A tryptophan, one residue from the end of the chain, stands out in this binding site on the high-potential iron-sulfur protein of Undibacterium. The site consists mostly of loops, with a short helical stretch, and the binder is a nanobody. All structures and changes in binding described here come from computation, not experiment.

Target: MSLNRRTFVIRSVAGVAALTTCGFAIADDPQLLESDASAVEHGYKLDPSKVDKKKFPKYEAGQICGTCQLYEEKSKDMGGCALFPGKLVHVKAWCDAWG

Starting nanobody: EVQLVESGGGLVQPGGSLRLSCAASGRTDSISIMAWFRQAPGQEREFVAGILLRRDVSLYADSVRGRFTNSRDNSKNTLYLQMNSLRAEDTAVYYCAALERLGSSGYTSVRDYDYWGQGTLVTVSS

Modelled complex:
Amino acid sequence: MSLNRRTFVIRSVAGVAALTTCGFAIADDPQLLESDASAVEHGYKLDPSKVDKKKFPKYEAGQICGTCQLYEEKSKDMGGCALFPGKLVHVKAWCDAWG
Amino acid sequence: EVQLVESGGGLVQPGGSLRLSCAASGRTDSISIMAWFRQAPGQEREFVAGILLRRDVSLYADSVRGRFTNSRDNSKNTLYLQMNSLRAEDTAVYYCAALERLGSSGYTSVRDYDYWGQGTLVTVSS
């Protein structure tokens, strides 16, 4: 008699997934999506002309991620932003932490 | 050197509200982010909310977005956390933390923070 011992107990996904992502493979950081909750909250737009100026009245034309102090270039079009850890932002995008 | 002192913890019923305070003193002009972390028994300390001081931009963990709100007083040395619609899962010791230099590693990991308070207990129970 033998039992199949390949049944896998899936542990708490949030904790294990976060650890796995941070510890093993983060070579290809995903792009921040405009639909992501943090992106919506901070007014992140790939095209700054689409920023909701009623919600984000401090937006001014010419403000882009590429000129922001928090931006760290990774390629010609994309970079890291400390406000969105683990995500890539577009150099011509905007968010409410621009400065 | 920065010193952080939390207050405002206590016992509250589910659905209730509580406001935490974190008073900062010392050389606070170098702080980029003040934040709240929490630790439930048997769990790792986790990021809850914070504020990027020079831009006055609030940051929230997904689990509290919409229920918790950061604010600070005009002196900018006291961070508040308004906690509404509290749930049993919010029971934890809440720690204030301060991060001097925001770098590419971000702001959600315990090891990113340079200064910590001693914590204030929040218990959400009937």

Numbering runs sequentially along each chain rather than following an antibody scheme. Initially, CDR2 residue Arg55 hydrogen-bonds to target Gln69 and touches target Ala97 and Gly99, while binder Val57 lies against target Asp96 and Ala97. Binder Leu59 and Tyr107 meet target Leu83, binder Leu102 meets target Ala82, and framework Arg65 forms a salt bridge with target Glu41. Each design mutates the best nanobody so far, called the reference, and is compared with it.

What do Glu100→Leu, Ser104→Leu and Thr108→Tyr do in CDR3?

Result: The design is computed to be favorable and becomes the reference. Ser104 only grazes target Glu72, whereas leucine lies against target Glu72, Gly80, Cys81 and Ala82. Tyr108 newly reaches target Pro85, and position 100 makes no lasting contact either way. The added nonpolar surface plausibly helps.

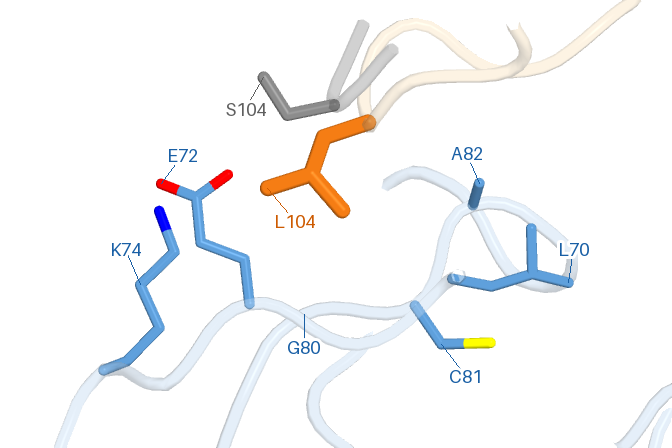
Ser104→Leu beside target Glu72, Gly80, Cys81 and Ala82, with the old side chain gray, the new one orange and target residues blue. Each close-up shows one of several predicted models, with close polar atoms joined by dashes; the text follows the consensus of the predictions, so the two can differ.

How do Leu102→Tyr, Leu104→Asp and Gly106→Ala fare in CDR3?

Result: They are computed to be strongly unfavorable. The reference's Leu102 touches target Leu70 and Ala82, and Gly106 skims target Ala82 and Pro85, but the mutant cannot be placed reliably. Aspartate near target Glu72 may bring charge repulsion.

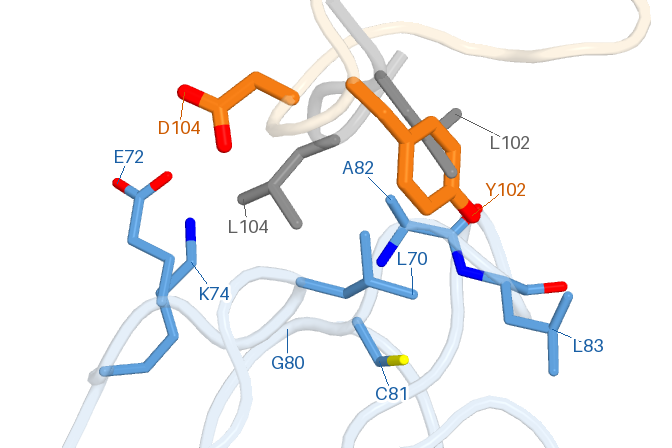
Leu104→Asp and Leu102→Tyr overlaid on the reference pose, near target Leu70, Glu72 and Ala82.

What follows from Arg55→His in CDR2 with Leu104→Val in CDR3?

Result: This pair is computed to be very unfavorable, with no dependable binding arrangement. The reference's Arg55, despite its nearness to the positive target Lys58, touches target Ala97 and hydrogen-bonds to the backbone of target Trp98. Histidine may lack that reach, and valine may cover less surface than leucine.

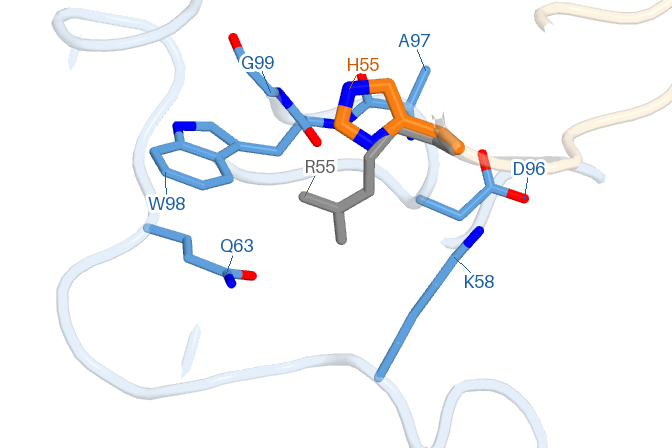
Arg55→His overlaid on the reference pose, near target Lys58, Ala97 and Trp98.

What is the effect of Tyr107→Phe and Ser109→Gln in CDR3?

Result: The change is computed to be favorable and is carried forward. Tyrosine touches only target Leu83, while phenylalanine also reaches target Leu70 and Ala82, suggesting that this nonpolar patch prefers a ring without a hydroxyl. Position 109 stays off the interface. Binder Arg55 gains a hydrogen bond to target Asp96's backbone, and binder Leu102 and Leu104 trade some contacts for target Gln69 and Leu70, respectively.

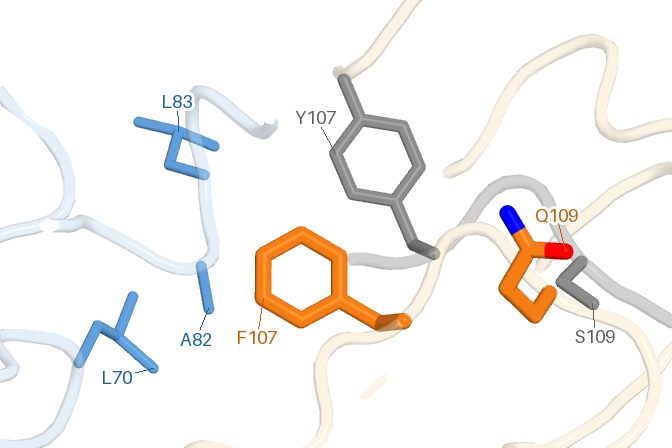
Tyr107→Phe and Ser109→Gln, with target Leu70, Ala82 and Leu83.

How does CDR2 respond to Arg55→Trp and Asp56→Glu?

Result: Together they are computed to be highly unfavorable. Tryptophan rests on target Gly99 but loses arginine's hydrogen bonds to the target backbone at Lys58, Asp96 and Trp98, a likely cost. Position 56 also loses its faint contact with target Lys58.

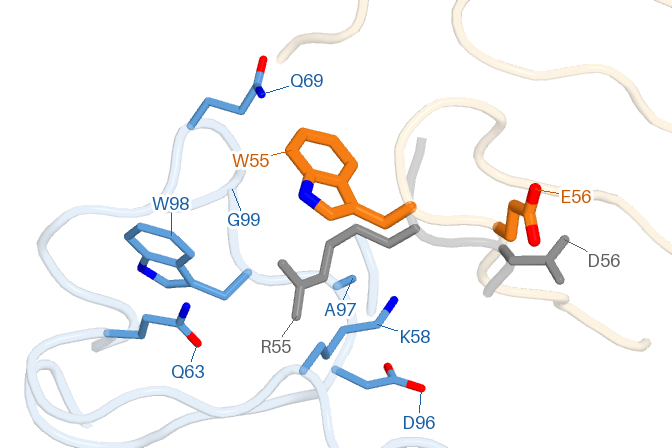
Arg55→Trp and Asp56→Glu near target Lys58, Asp96, Trp98 and Gly99.

What happens with Arg55→Gly and Leu59→Pro in CDR2?

Result: The outcome is computed to be strongly unfavorable, and the complex is uncertain. Glycine removes the hydrogen-bonding side chain, while proline replaces a partner of target Leu83 and may distort the binder's backbone.

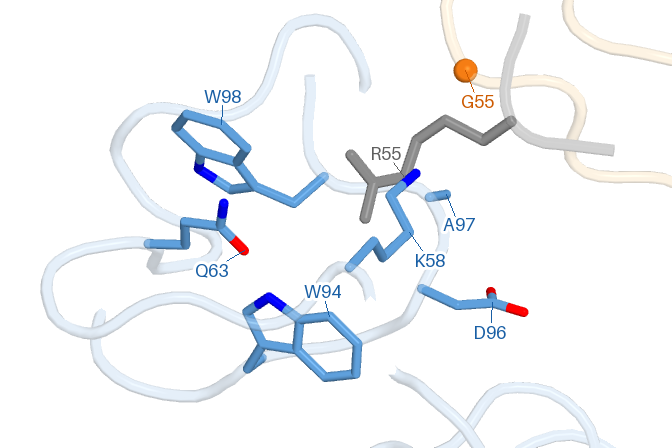
Arg55→Gly near target Lys58, Asp96, Ala97 and Trp98.

What about Arg54→Ile in CDR2 with Gly106→Asp and Phe107→Gly in CDR3?

Result: This combination is computed to be very unfavorable and yields no trustworthy placement. The reference's Arg54 hydrogen-bonds to target Gln69 and the backbone of target Ala97, which an isoleucine side chain cannot do. Removing the Phe107 ring and adding charge near target Ala82 could also hurt.

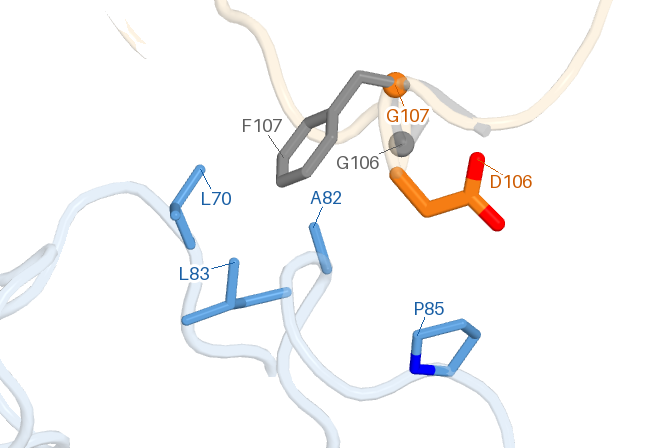
Phe107→Gly and Gly106→Asp overlaid on the reference pose, near target Leu70, Ala82 and Leu83.

How do Asp56→Arg in CDR2 and Leu102→Glu in CDR3 compare with the reference?

Result: They are computed to be favorable, giving a new reference. Position 56 still only brushes target Lys58, and Glu102 gives up leucine's contacts with target Gln69, merely grazing target Leu70. The benefit may be indirect: binder Arg55 now touches target Leu70 and bonds to the target backbone at Ala97 and Gly99 instead of Asp96 and Trp98.

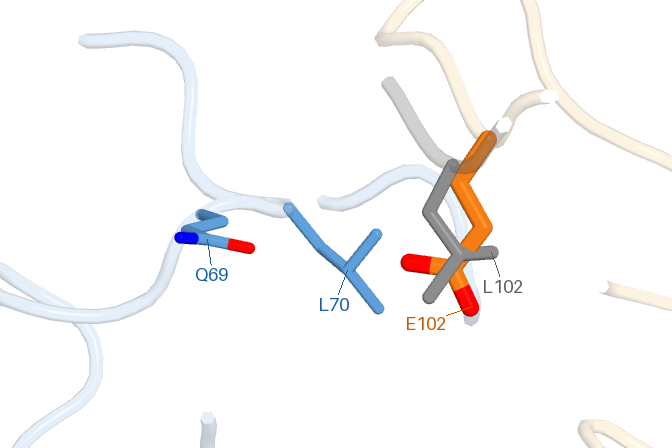
Leu102→Glu beside target Gln69 and Leu70.

What do Leu104→Trp and Gly106→Phe bring to CDR3?

Result: The design is computed to be unfavorable. Leu104 touches target Leu70 and Gly106 skims target Ala82, but neither aromatic replacement holds a contact. Binder Phe107 also loses target Leu83, perhaps because the bulk shifts the loop.

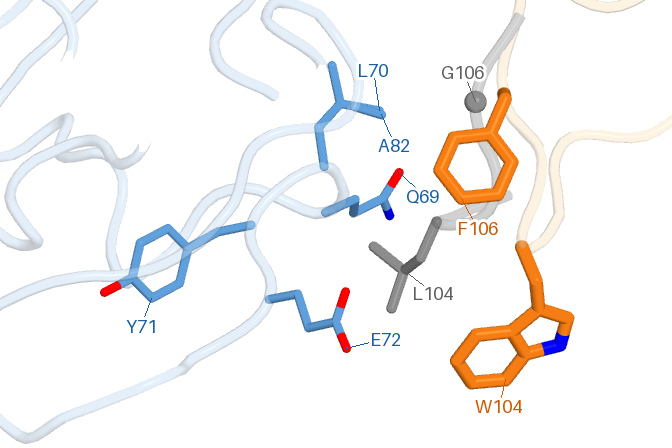
Leu104→Trp and Gly106→Phe, with target Leu70, Glu72 and Ala82.

How do Arg55→Ile in CDR2 and Leu104→Ile in CDR3 perform?

Result: Their effect is computed to be strongly unfavorable, leaving the binding mode unresolved. Isoleucine's side chain cannot reproduce arginine's hydrogen bonds to target Ala97 and Gly99, though altered branching beside target Leu70 at binder position 104 may contribute.

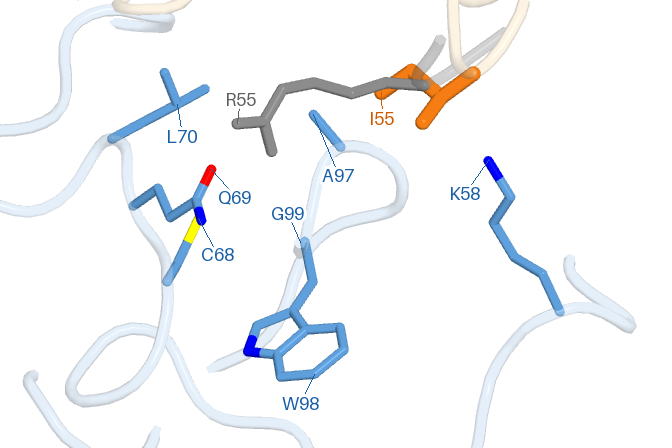
Arg55→Ile overlaid on the reference pose, near target Leu70, Ala97 and Gly99.

What comes of Leu59→Val in CDR2 with Phe107→Tyr in CDR3?

Result: The pairing is computed to be highly unfavorable, with no reliable model of the complex. Both original residues touch target Leu83, so shortening one and making the other more polar may weaken their shared packing.

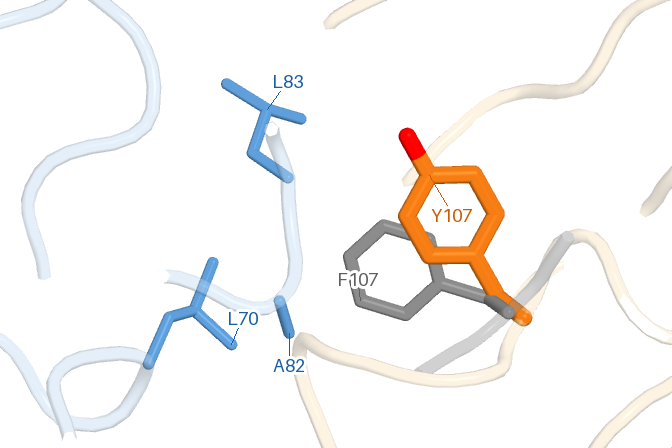
Phe107→Tyr overlaid on the reference pose, near target Leu70, Ala82 and Leu83.

What if Arg55→Val in CDR2 accompanies Phe107→Ile in CDR3?

Result: This is computed to be very unfavorable, and the nanobody finds no clear position. Valine probably forfeits the bonds to the target's C-terminal backbone, and isoleucine may cover target Leu70, Ala82 and Leu83 less well than a ring.

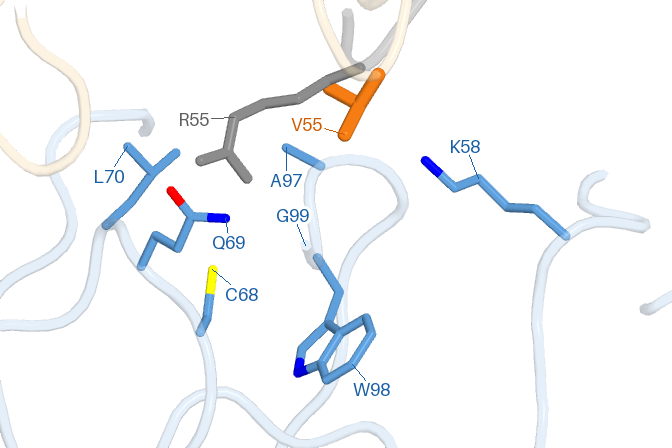
Arg55→Val near target Leu70, Ala97 and Gly99.

How does CDR3 respond to Leu99→Ala and Arg111→Ser?

Result: The mutations are computed to be favorable and join the reference. Neither position holds a target contact before or after, so the contacts do not explain the gain.

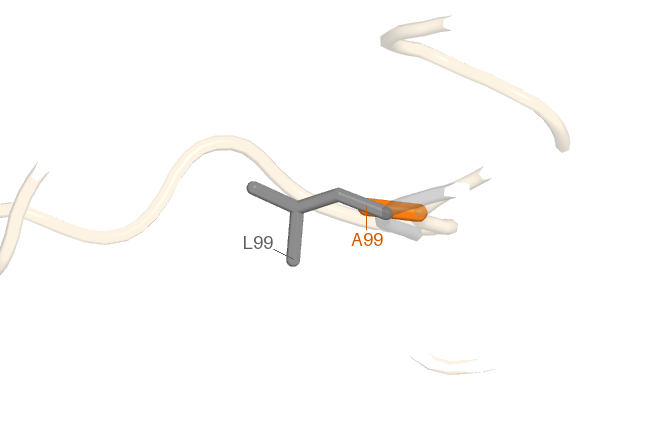
Leu99→Ala, with no target residue close enough to draw.

What follows from Val57→Phe in CDR2 and Tyr108→Val in CDR3?

Result: The design is computed to be strongly unfavorable and cannot be positioned with confidence. Phenylalanine may crowd target Asp96 and Ala97, where Val57 sits. Also removed is Tyr108, which lies against target Leu83 and Pro85 and hydrogen-bonds to that leucine's backbone.

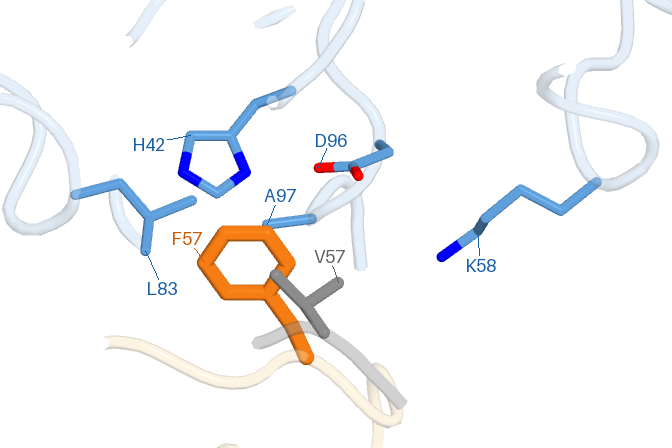
Val57→Phe near target His42, Asp96 and Ala97.

What do Phe107→Tyr and Tyr108→Leu do in CDR3?

Result: Jointly they are computed to be very unfavorable. Tyr107 takes over the hydrogen bond to target Leu83 and reaches target Pro85 but leaves target Leu70, while Leu108 keeps only target Pro85. Preserving the bond apparently cannot offset the lost packing.

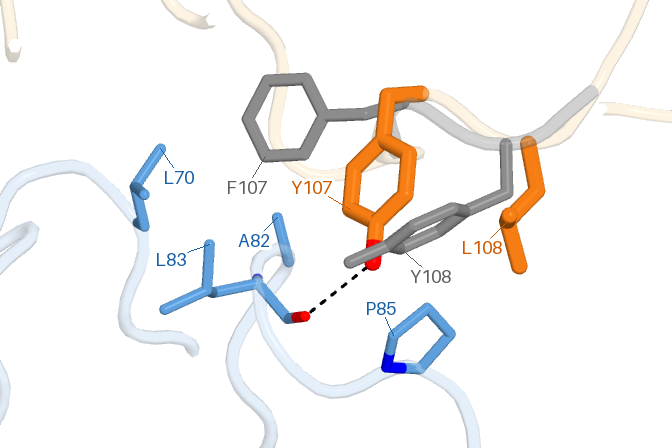
Phe107→Tyr and Tyr108→Leu near target Leu70, Ala82, Leu83 and Pro85.

How does Ser58→Tyr in CDR2 fare with Phe107→Met and Tyr108→Met in CDR3?

Result: The set is computed to be highly unfavorable. Met107 retains only target Ala82, and Met108 only target Pro85, suggesting that flexible chains substitute poorly for these rings. Position 58 grazes target His42 either way, and framework Tyr60 loses target Glu41.

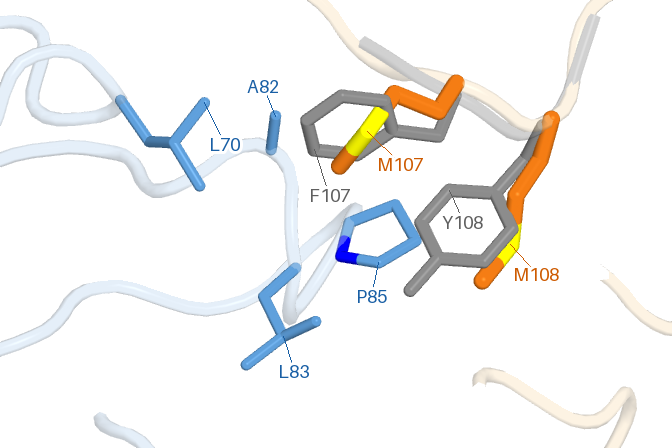
Phe107→Met and Tyr108→Met near target Ala82, Leu83 and Pro85, with the reference overlaid on the new pose.

What happens with Ser58→Arg in CDR2 and Phe107→Trp in CDR3?

Result: The change is computed to be strongly unfavorable. Tryptophan keeps phenylalanine's partners, and position 58 still just brushes target His42. However, binder Arg55 loses target Gly99 and binder Leu59 loses target Leu83, possibly because the larger ring displaces CDR2.

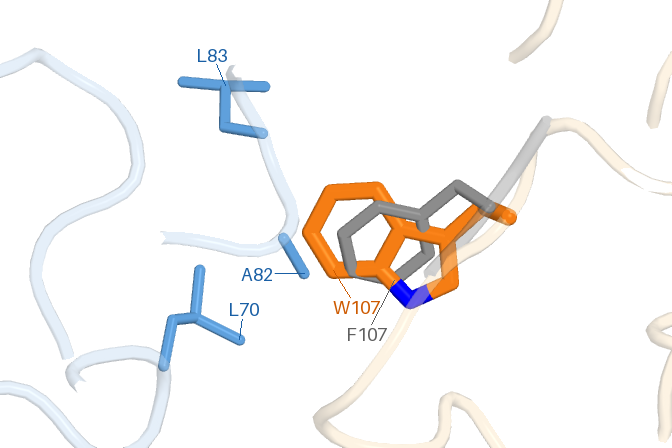
Phe107→Trp beside target Leu70, Ala82 and Leu83.

The best design overall carries Asp56→Arg, Leu99→Ala, Glu100→Leu, Leu102→Glu, Ser104→Leu, Tyr107→Phe, Thr108→Tyr, Ser109→Gln and Arg111→Ser. It is computed to be far more favorable than the start, with a confidently predicted interface.

Final nanobody: EVQLVESGGGLVQPGGSLRLSCAASGRTDSISIMAWFRQAPGQEREFVAGILLRRRVSLYADSVRGRFTNSRDNSKNTLYLQMNSLRAEDTAVYYCAAALREGLSGFYQVSDYDYWGQGTLVTVSS

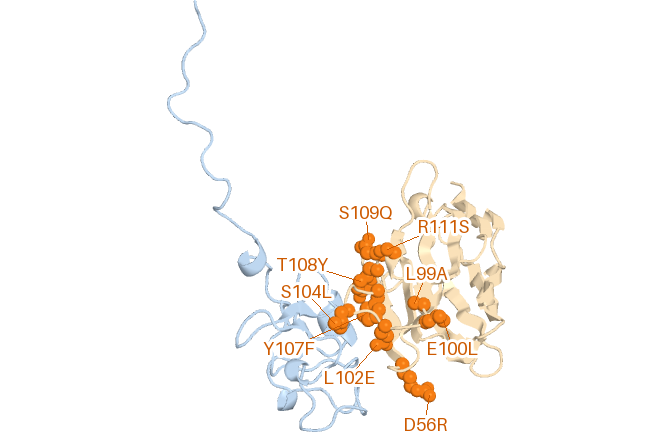
The final complex, with the target pale blue, the binder pale orange and side chains that differ from the start as orange spheres.

The predictions favor a binder that engages both the target's C-terminal backbone and its nonpolar loop surface. For the backbone, they favor arginine at binder position 55, a long hydrogen-bond donor reaching target Ala97 and Gly99. For the nonpolar surface, they favor binder Phe107 across target Leu70, Ala82 and Leu83, and binder Tyr108 resting on target Pro85 while bonding to target Leu83's backbone. Aliphatic binder Val57 and Leu59 add packing, and framework Tyr60 and Arg65 meet target Glu41, the arginine through a salt bridge.

The predictions argue against replacing binder Arg55, changing the rings at 107 and 108, shortening Leu59, or adding bulk at binder positions 57, 104 and 106. Because every design combines mutations, each of these single-position preferences remains an inference.